# Designing a minibinder against a hemerythrin-like protein from Cuniculiplasma

A binder at this site had to cover greasy side chains without stranding the charged and polar groups beside them. Methionine, valine and aromatic residues shared the surface with threonines, amides, carboxylates and an arginine, and burying a polar group costs energy unless a new partner replaces its water. The target was a hemerythrin-like domain-containing protein from Cuniculiplasma, possibly a single domain of it, and the binder was an 87-residue helical miniprotein.

Target sequence: MDVVEVLMTEHTAIRNISGNLMIDSDSSDFQLFVEYLKKCHIEIEEKVFVPVMKQVYNGENADLIKNIDRIMADHKLLETLATNIIKWKNEENSEILKNRVPMFFRLLQDHNNSEEDSLFTYWKNIESDVKKNTVTEVGNIIESFGLNAYSRVTGISRDFFSYVFR

Starting binder sequence: MDKKEVKKLKKIIEKLVKSIYGGEPPESLKKILKILKEFVKTLEKSKENPEEYFEKIFEKYRNHKEPEMIKVGMITYLLIIIIKAEK

Structure prediction before any mutation:
Amino acid sequence: MDVVEVLMTEHTAIRNISGNLMIDSDSSDFQLFVEYLKKCHIEIEEKVFVPVMKQVYNGENADLIKNIDRIMADHKLLETLATNIIKWKNEENSEILKNRVPMFFRLLQDHNNSEEDSLFTYWKNIESDVKKNTVTEVGNIIESFGLNAYSRVTGISRDFFSYVFR
Amino acid sequence: MDKKEVKKLKKIIEKLVKSIYGGEPPESLKKILKILKEFVKTLEKSKENPEEYFEKIFEKYRNHKEPEMIKVGMITYLLIIIIKAEK
Repeated sequence: MDVVEVLMTEHTAIRNISGNLMIDSDSSDFQLFVEYLKKCHIEIEEKVFVPVMKQVYNGENADLIKNIDRIMADHKLLETLATNIIKWKNEENSEILKNRVPMFFRLLQDHNNSEEDSLFTYWKNIESDVKKNTVTEVGNIIESFGLNAYSRVTGISRDFFSYVFR
Repeated sequence: MDKKEVKKLKKIIEKLVKSIYGGEPPESLKKILKILKEFVKTLEKSKENPEEYFEKIFEKYRNHKEPEMIKVGMITYLLIIIIKAEK
């Protein structure tokens, strides 16, 4: 298993969860989801995926490197909007939430699609040993976030990860 | 694929669906299981590579507009990971 396989697994889980959070979520469920995005999902992308892509493709594909930086810049926008939504939920401002929560999830979906369509497709060309060496740091980030919290947010059982990471 | 491999895939699918259920009604679970088991039945009749077969299904479902069909996409991707890990 490698970092892109983990990120794709997480993107599928995010799509599954987004429907529920958009329709019927309380503040604590949304807050845990945002903590997962910031401390786990985005952390894996920025600390594991991006450095490997830059190591492999620096000097080889300048447009890809620019595209990586452009797409990763979305993380600050997503984090800011998520933080504001938590604030508006705590203020019980249902009028602004009606518009901003769907906007957040649409932006998140578009961002994840851009990564899959424009960045992850280049992962297939990377040497197998380089790809496999990503799993340890990914595992460390997930463990630091907390395995129980990770499984609760993503719906992915700990048994699945134990099987695949073995 | 032989009957033993088909039975193994169906068992894996049942475990993955239960892990993702997340408090949804039993009827949602039965629908997703039925769809995924039909994919295994179709694969059994074809001579396609199982990984390539489920990759096509994943692409069809990964951004599906219906929330229930997103679960099909998620389970299909997890199944691809398991198939690759067993090589």

All structures were models, and the effects on binding were predicted from those modelled interfaces rather than measured.

In the starting complex, the binder's fourth helix lay across the target's Met1 to Asn16 stretch and reached its Phe160, Tyr163 and Val164. The end of the binder's third helix and the following loop faced a polar patch on the target, made of Arg15, Gln109, Asn113, Glu116 and Asp117. In each round, a script made changes to the incumbent, the best design up to that point.

## Round 1: V17A/N49D

The predicted verdict on V17A/N49D was improved binding. Neither binder position, 17 in the first helix or 49 in a loop, kept up contact with the target before or after. Elsewhere, the binder's Glu86 settled against the target's Tyr163, while its Asn63 gave up a hydrogen bond to Gln109.

These shifts offered no clear explanation, and neither change could be credited alone. Both were carried forward in the new incumbent.

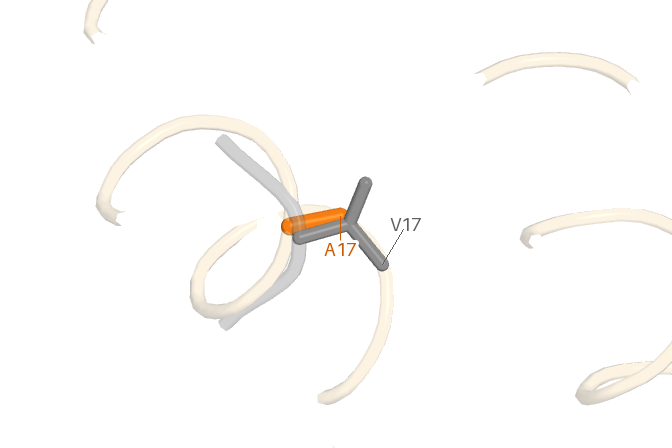
V17A in close-up, with the old side chain gray and the new one orange; target residues are blue in the close-ups, but none is near enough to appear here. The close-ups each come from a single predicted structure, whose polar contacts are dashed; the text counts only contacts that most of the models share.

## Round 2: I20N

As a result of I20N, a great deal of predicted affinity was lost. Ile20, in the binder's first helix, had only grazed the target's Asn16 and Gly155. The asparagine lay against Gly155 and Ser157 and hydrogen-bonded to the Ser157 backbone.

Meanwhile the binder's Asn63 moved against Arg15, but its fourth helix loosened: Lys71 lost its hydrogen bond to Asn16, Met74 left that same residue, and Tyr77 left Thr12. An amide has to shed water to make a sheltered hydrogen bond, and I suspect this one did not repay the loss of a hydrophobic side chain. The incumbent stayed.

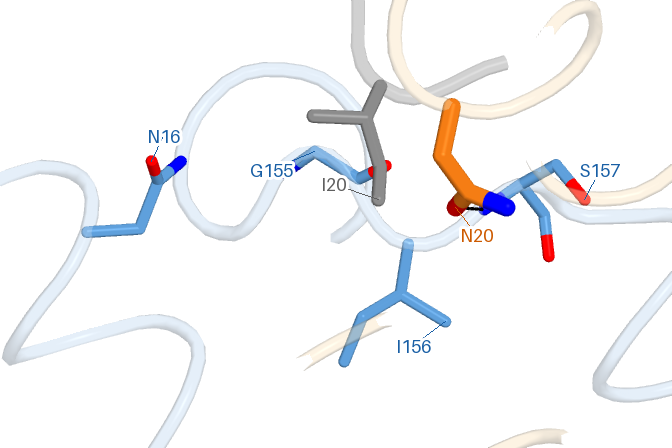
I20N beside the target's Asn16, Gly155, Ile156 and Ser157.

## Round 3: I20N/E59K

Bearing I20N/E59K, the binder was predicted to hold the target far less strongly than the incumbent did. Asn20 again found the target's Ser157 backbone. Position 59, in the binder's third helix, had no lasting target contact with either charge.

The binder gained contacts from Arg62 to Arg15, Asn63 to Gln109 and Lys71 to Asn16, but Met74 left Asn16 and Glu86 let go of Tyr163. The charge reversal did not rescue the asparagine, and the pair was dropped.

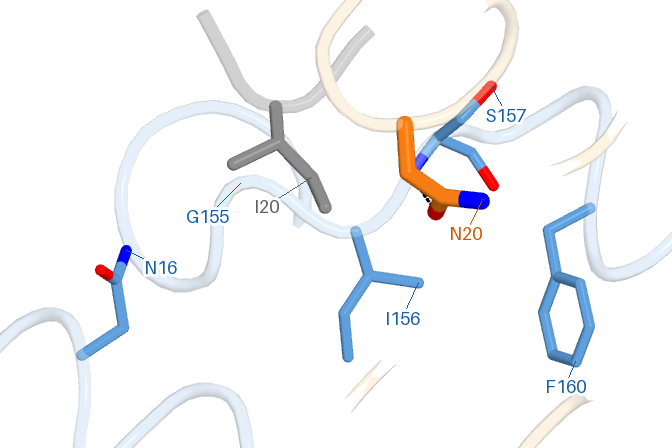
I20N with the target's Asn16, the Gly155 to Ser157 loop and Phe160.

## Round 4: I81V

I'd call I81V a loser for predicted binding. Ile81, in the binder's fourth helix, had nestled among the target's Met1, Glu5, Phe160 and Val164. Valine, one carbon smaller, kept only Met1 and Val164, and the binder's Glu86 also eased off Tyr163.

Hydrogen bonds appeared from the binder's Ser19 to Ser157, Arg62 to Asn113 and Asn63 to Gln109, yet they did not compensate. The likely reading was that this largely hydrophobic recess needed the full reach of isoleucine, which was retained.

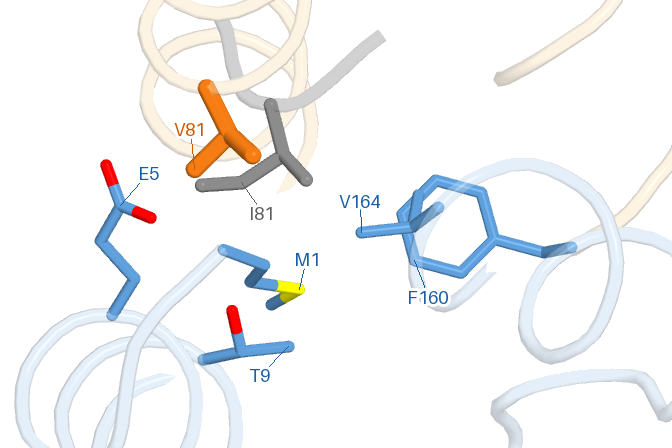
I81V among the target's Met1, Glu5, Thr9, Phe160 and Val164.

## Round 5: K84I

Owing to K84I, the predicted complex weakened sharply. Lys84, near the end of the binder's fourth helix, had formed a salt bridge with the target's Glu5. The variant could not be placed reliably on the target, so there were no new contacts to interpret.

Isoleucine cannot pair with a carboxylate, which suggested that the charge pair had helped locate this end of the helix. The lysine stayed.

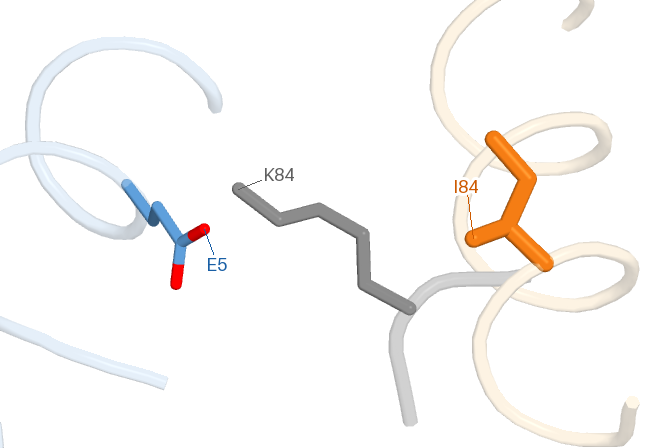
K84I near the target's Glu5, with the variant laid onto the earlier design's pose.

## Round 6: M74N

For M74N, the computed verdict was much poorer binding. Met74, midway along the binder's fourth helix, had stretched over the target's Thr12, Ala13 and Asn16. Asparagine reached only Thr12. The binder's Lys71 also lost its hydrogen bond to Asn16, and Glu86 its close fit against Tyr163.

Methionine is long and flexible enough to mould itself to a shallow helical surface. A short amide probably left that surface poorly covered, with no hydrogen bond to the target in return. The change was discarded.

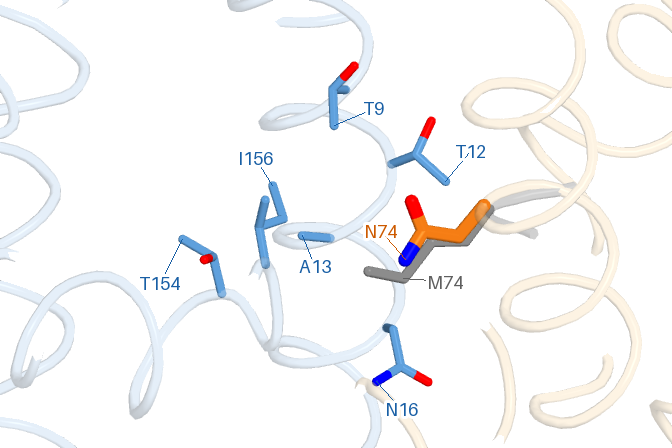
M74N facing the target's Thr9, Thr12, Ala13, Asn16, Thr154 and Ile156.

## Round 7: I20N/I81V

With I20N/I81V, predicted affinity fell steeply. The binder's Asn20 bonded to the target's Ser157 backbone as before, while Val81 this time kept Met1 and Phe160 but missed Glu5 and Val164. The binder's Lys71 rested against Asn16 without its hydrogen bond, Met74 left Asn16, and Tyr77 left Thr12.

Each change had been unfavorable alone, and nothing suggested that one made room for the other. The incumbent held.

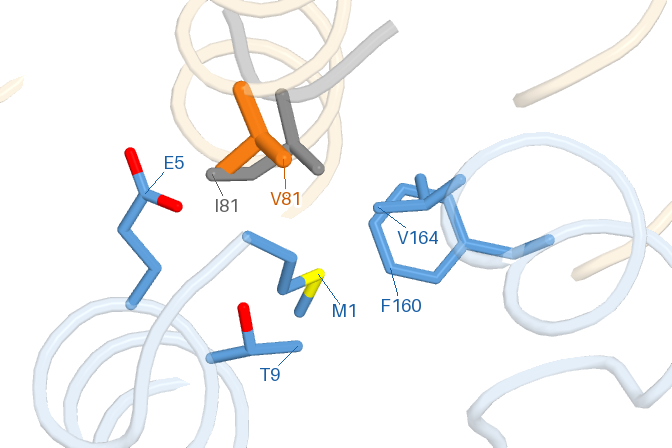
I81V with the target's Met1, Glu5, Thr9, Phe160 and Val164.

## Round 8: N63L

Carrying N63L, the binder was expected to bind far more weakly. Asn63, in the loop after the binder's third helix, had hydrogen-bonded to the target's Arg15 and Asn113. No trustworthy arrangement of the complex emerged with leucine.

Leucine branches like asparagine, but its side chain can neither donate nor accept a hydrogen bond. I inferred that this polar patch needed a polar partner, although a disturbed binder loop was also possible. Asn63 was kept.

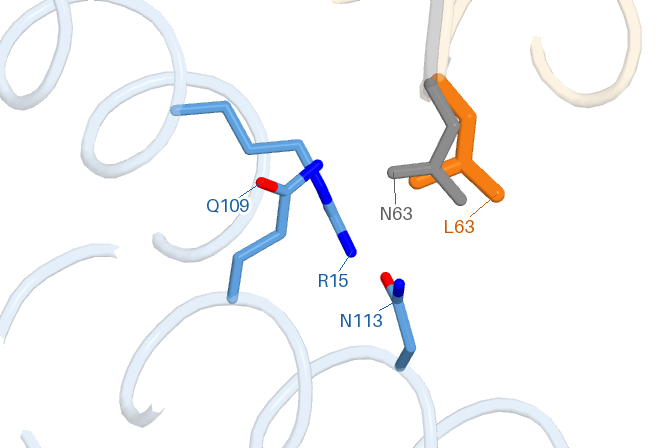
N63L beside the target's Arg15, Gln109 and Asn113.

## Round 9: L16A/L78T

I'd count L16A/L78T as a setback for predicted binding. Both binder leucines had met the target's Phe160, Leu16 lightly from the first helix and Leu78 more firmly from the fourth. Ala16 lost touch, whereas Thr78 still lay against the ring.

The binder's Ile20 moved onto Ile156 and Phe160 and made a main-chain hydrogen bond with Ser157, but Lys71 lost its bond to Asn16, Met74 left Asn16, and Tyr77 left Thr9. Thinning the hydrophobic cover around Phe160 may have shifted the binder's seating, though the blame could not be divided. Both leucines stayed.

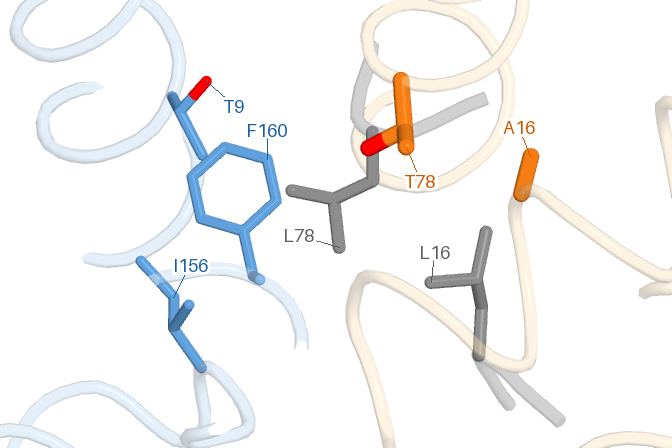
L16A/L78T near the target's Thr9, Ile156 and Phe160.

## Round 10: R62N/I70N

Under R62N/I70N, the modelled complex became much weaker. Arg62, in the binder's third helix, had formed salt bridges with the target's Glu116 and Asp117, despite lying near the like-charged Arg15. Asn62 offered only neutral hydrogen bonds to Arg15 and Glu116. In the fourth helix, Ile70 had covered Arg15 and Asn16, whereas Asn70 merely brushed Arg15.

The binder's Ile20 gained Gly155, and Asn63 gained contacts with Arg15 and Gln109, but Lys71 lost its bond to Asn16 and Met74 left that residue. Either the missing charge or the missing nonpolar cover could have been responsible. Neither change was kept.

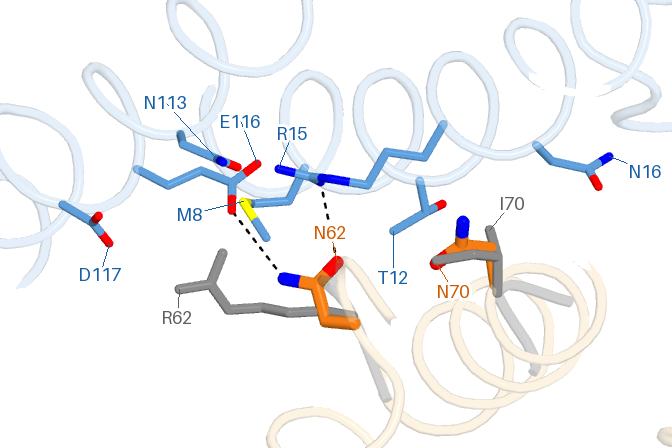
R62N/I70N opposite the target's Arg15, Asn16, Asn113, Glu116 and Asp117.

## Round 11: Y21F

The prediction for Y21F was stronger binding. Tyr21, in the binder's first helix, had made no persistent contact with the target. Without the hydroxyl, the ring came to rest against the target's Asn16. The binder's Lys71 also closed against Asn16 as Met74 withdrew from it, Ile20 settled onto Gly155, and Asn63 recovered its hydrogen bond to Gln109.

A ring with no hydroxyl to keep solvated could presumably tuck into the interface more cheaply. Y21F joined V17A/N49D in the new incumbent.

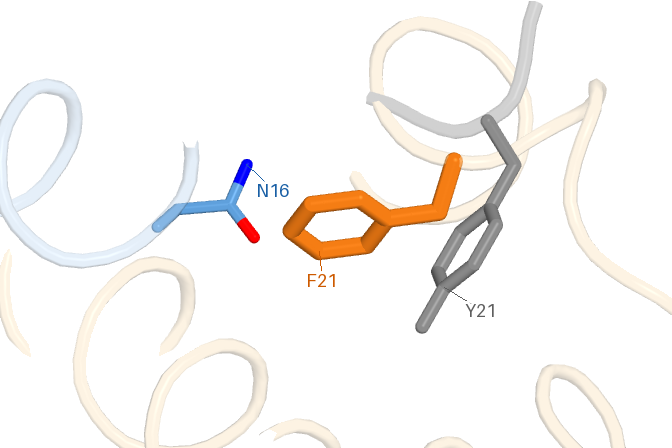
Y21F next to the target's Asn16.

## Round 12: I20N

When I20N was made in this incumbent, predicted affinity was lost. The binder's Ile20 had by now been resting on the target's Gly155, and asparagine traded that contact for the familiar bond to the Ser157 backbone.

No other contacts changed, which made this a cleaner comparison than round 2. Nonpolar bulk seemed worth more here than the hydrogen bond, so Ile20 stayed.

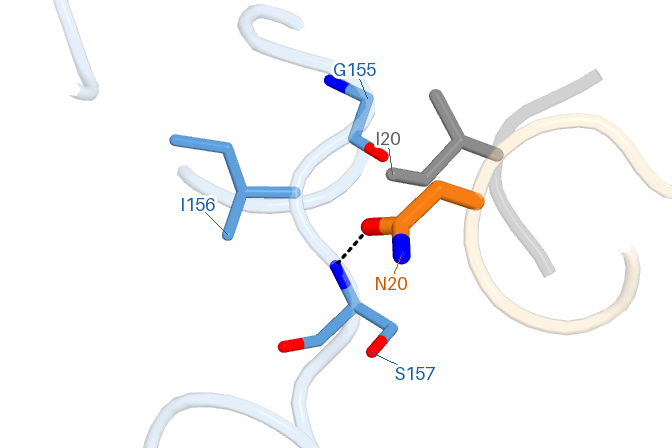
I20N against the target's Gly155, Ile156 and Ser157.

## Round 13: R62V

Bearing R62V, the binder was predicted to grip the target far less tightly. Valine preserved the backbone hydrogen bond from binder position 62 to the target's Arg15, but the salt bridges to Glu116 and Asp117 disappeared, as did the bond from the neighboring Asn63 to Gln109.

Both here and in round 10, removing the repulsion near Arg15 brought no net benefit. I inferred that pairing with the acidic residues mattered more, and this time the change at 62 stood alone. The arginine was retained.

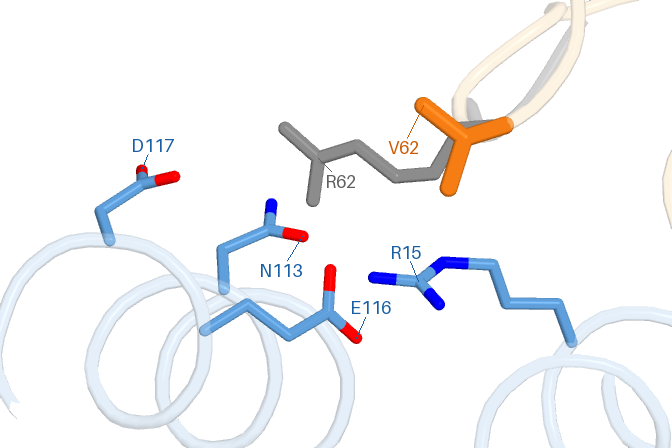
R62V facing the target's Arg15, Asn113, Glu116 and Asp117.

## Round 14: I20N/I81V

I'd judge I20N/I81V, now combined with Phe21, a loser for computed binding. The binder's Asn20 again exchanged the target's Gly155 for the Ser157 backbone. Val81 held Met1, Phe160 and Val164, and the binder's Leu78 picked up Thr9.

Valine's partners varied between models, but it never reached Glu5, consistent with a side chain too short to span the recess. The incumbent was unchanged.

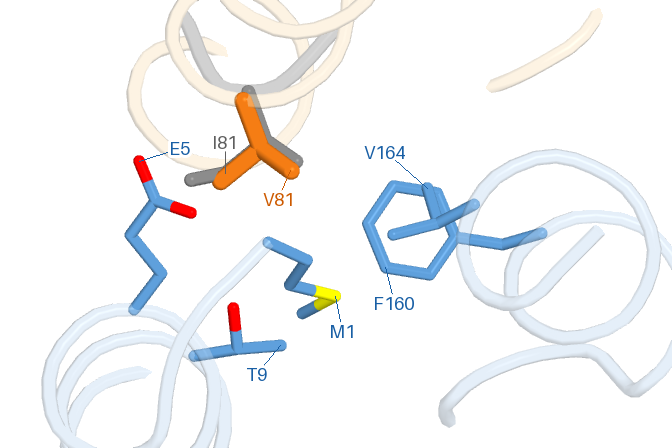
I81V surrounded by the target's Met1, Glu5, Thr9, Phe160 and Val164.

## Round 15: I81A

Owing to I81A, the complex was predicted to weaken greatly. Where the binder's Ile81 had bridged the target's Met1, Glu5, Phe160 and Val164, alanine only skimmed the last two, and no contacts changed elsewhere.

Valine alone had been a moderate loss on the earlier incumbent, and alanine was a large one. That trend supported the idea that hydrophobic volume counted here, and isoleucine stayed.

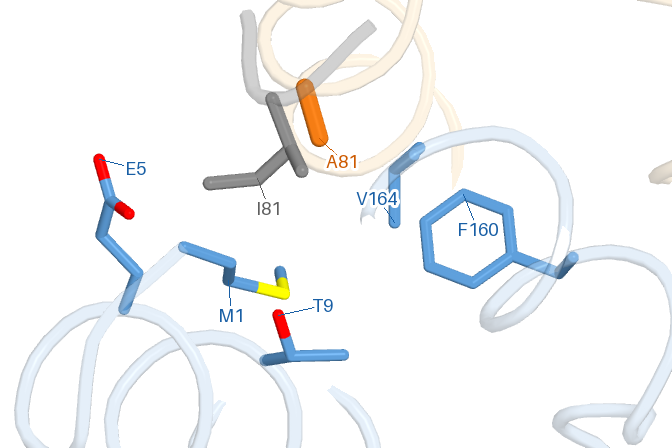
I81A amid the target's Met1, Glu5, Thr9, Phe160 and Val164.

## Round 16: K18Q/I20N

The predicted verdict on K18Q/I20N was markedly worse binding. Position 18, in the binder's first helix, made no sustained target contact as lysine or glutamine. Asn20 once more left the target's Gly155 for the Ser157 backbone, and the binder's Asn63 lost its bond to Gln109.

The drop exceeded that for I20N alone in round 12, hinting at a cost from K18Q that the contacts did little to explain. The pair was rejected.

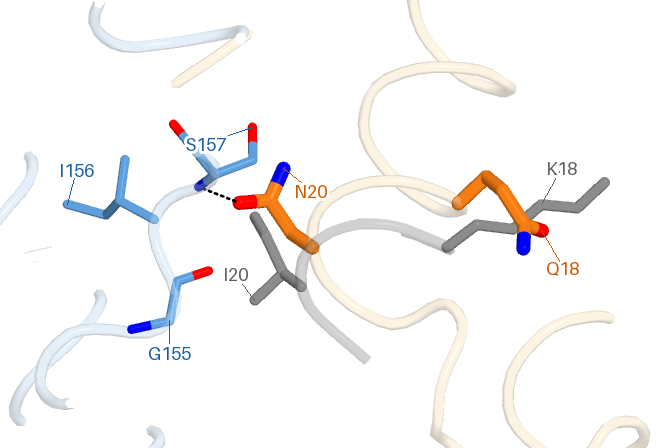
K18Q/I20N near the target's Gly155, Ile156 and Ser157.

## The final design and what the target wants

The best design was the incumbent from round 11, carrying V17A/Y21F/N49D. Its interface was modelled with confidence, and it was predicted to bind far better than the starting design.

Final binder sequence: MDKKEVKKLKKIIEKLAKSIFGGEPPESLKKILKILKEFVKTLEKSKEDPEEYFEKIFEKYRNHKEPEMIKVGMITYLLIIIIKAEK

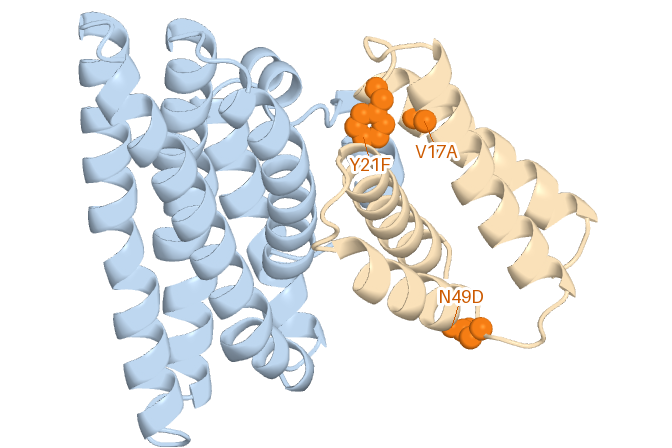
The whole final complex, with the target pale blue, the binder pale orange and the side chains that differ from the start as orange spheres.

The predictions favored substantial hydrophobic side chains along the binder's fourth helix: isoleucine at 81 for the recess formed by the target's Met1, Glu5, Phe160 and Val164, and methionine at 74 over Thr12, Ala13 and, in the final model, Ile156. In the first helix, they favored isoleucine at 20 against the target's Gly155 and phenylalanine at 21 against Asn16.

Around these, the predictions favored matched polar chemistry from the binder: Arg62 for Glu116 and Asp117, Asn63 for Arg15, Gln109 and Asn113, and Lys84 for Glu5. The evidence was weaker for keeping the binder's Leu16, Ile70 and Leu78, which were changed only in pairs. Its Phe58, Lys71, Tyr77, Ile82, Ala85 and Glu86 also lined the final interface but were never varied.

On these predictions, the things to avoid were shrinking binder position 81, putting asparagine at 20 or 74, and replacing the polar side chains at 62, 63 or 84 with aliphatic ones. A new hydrogen bond was no guarantee of progress: Asn20 made one every time, and every design carrying it was predicted to bind less well than its incumbent.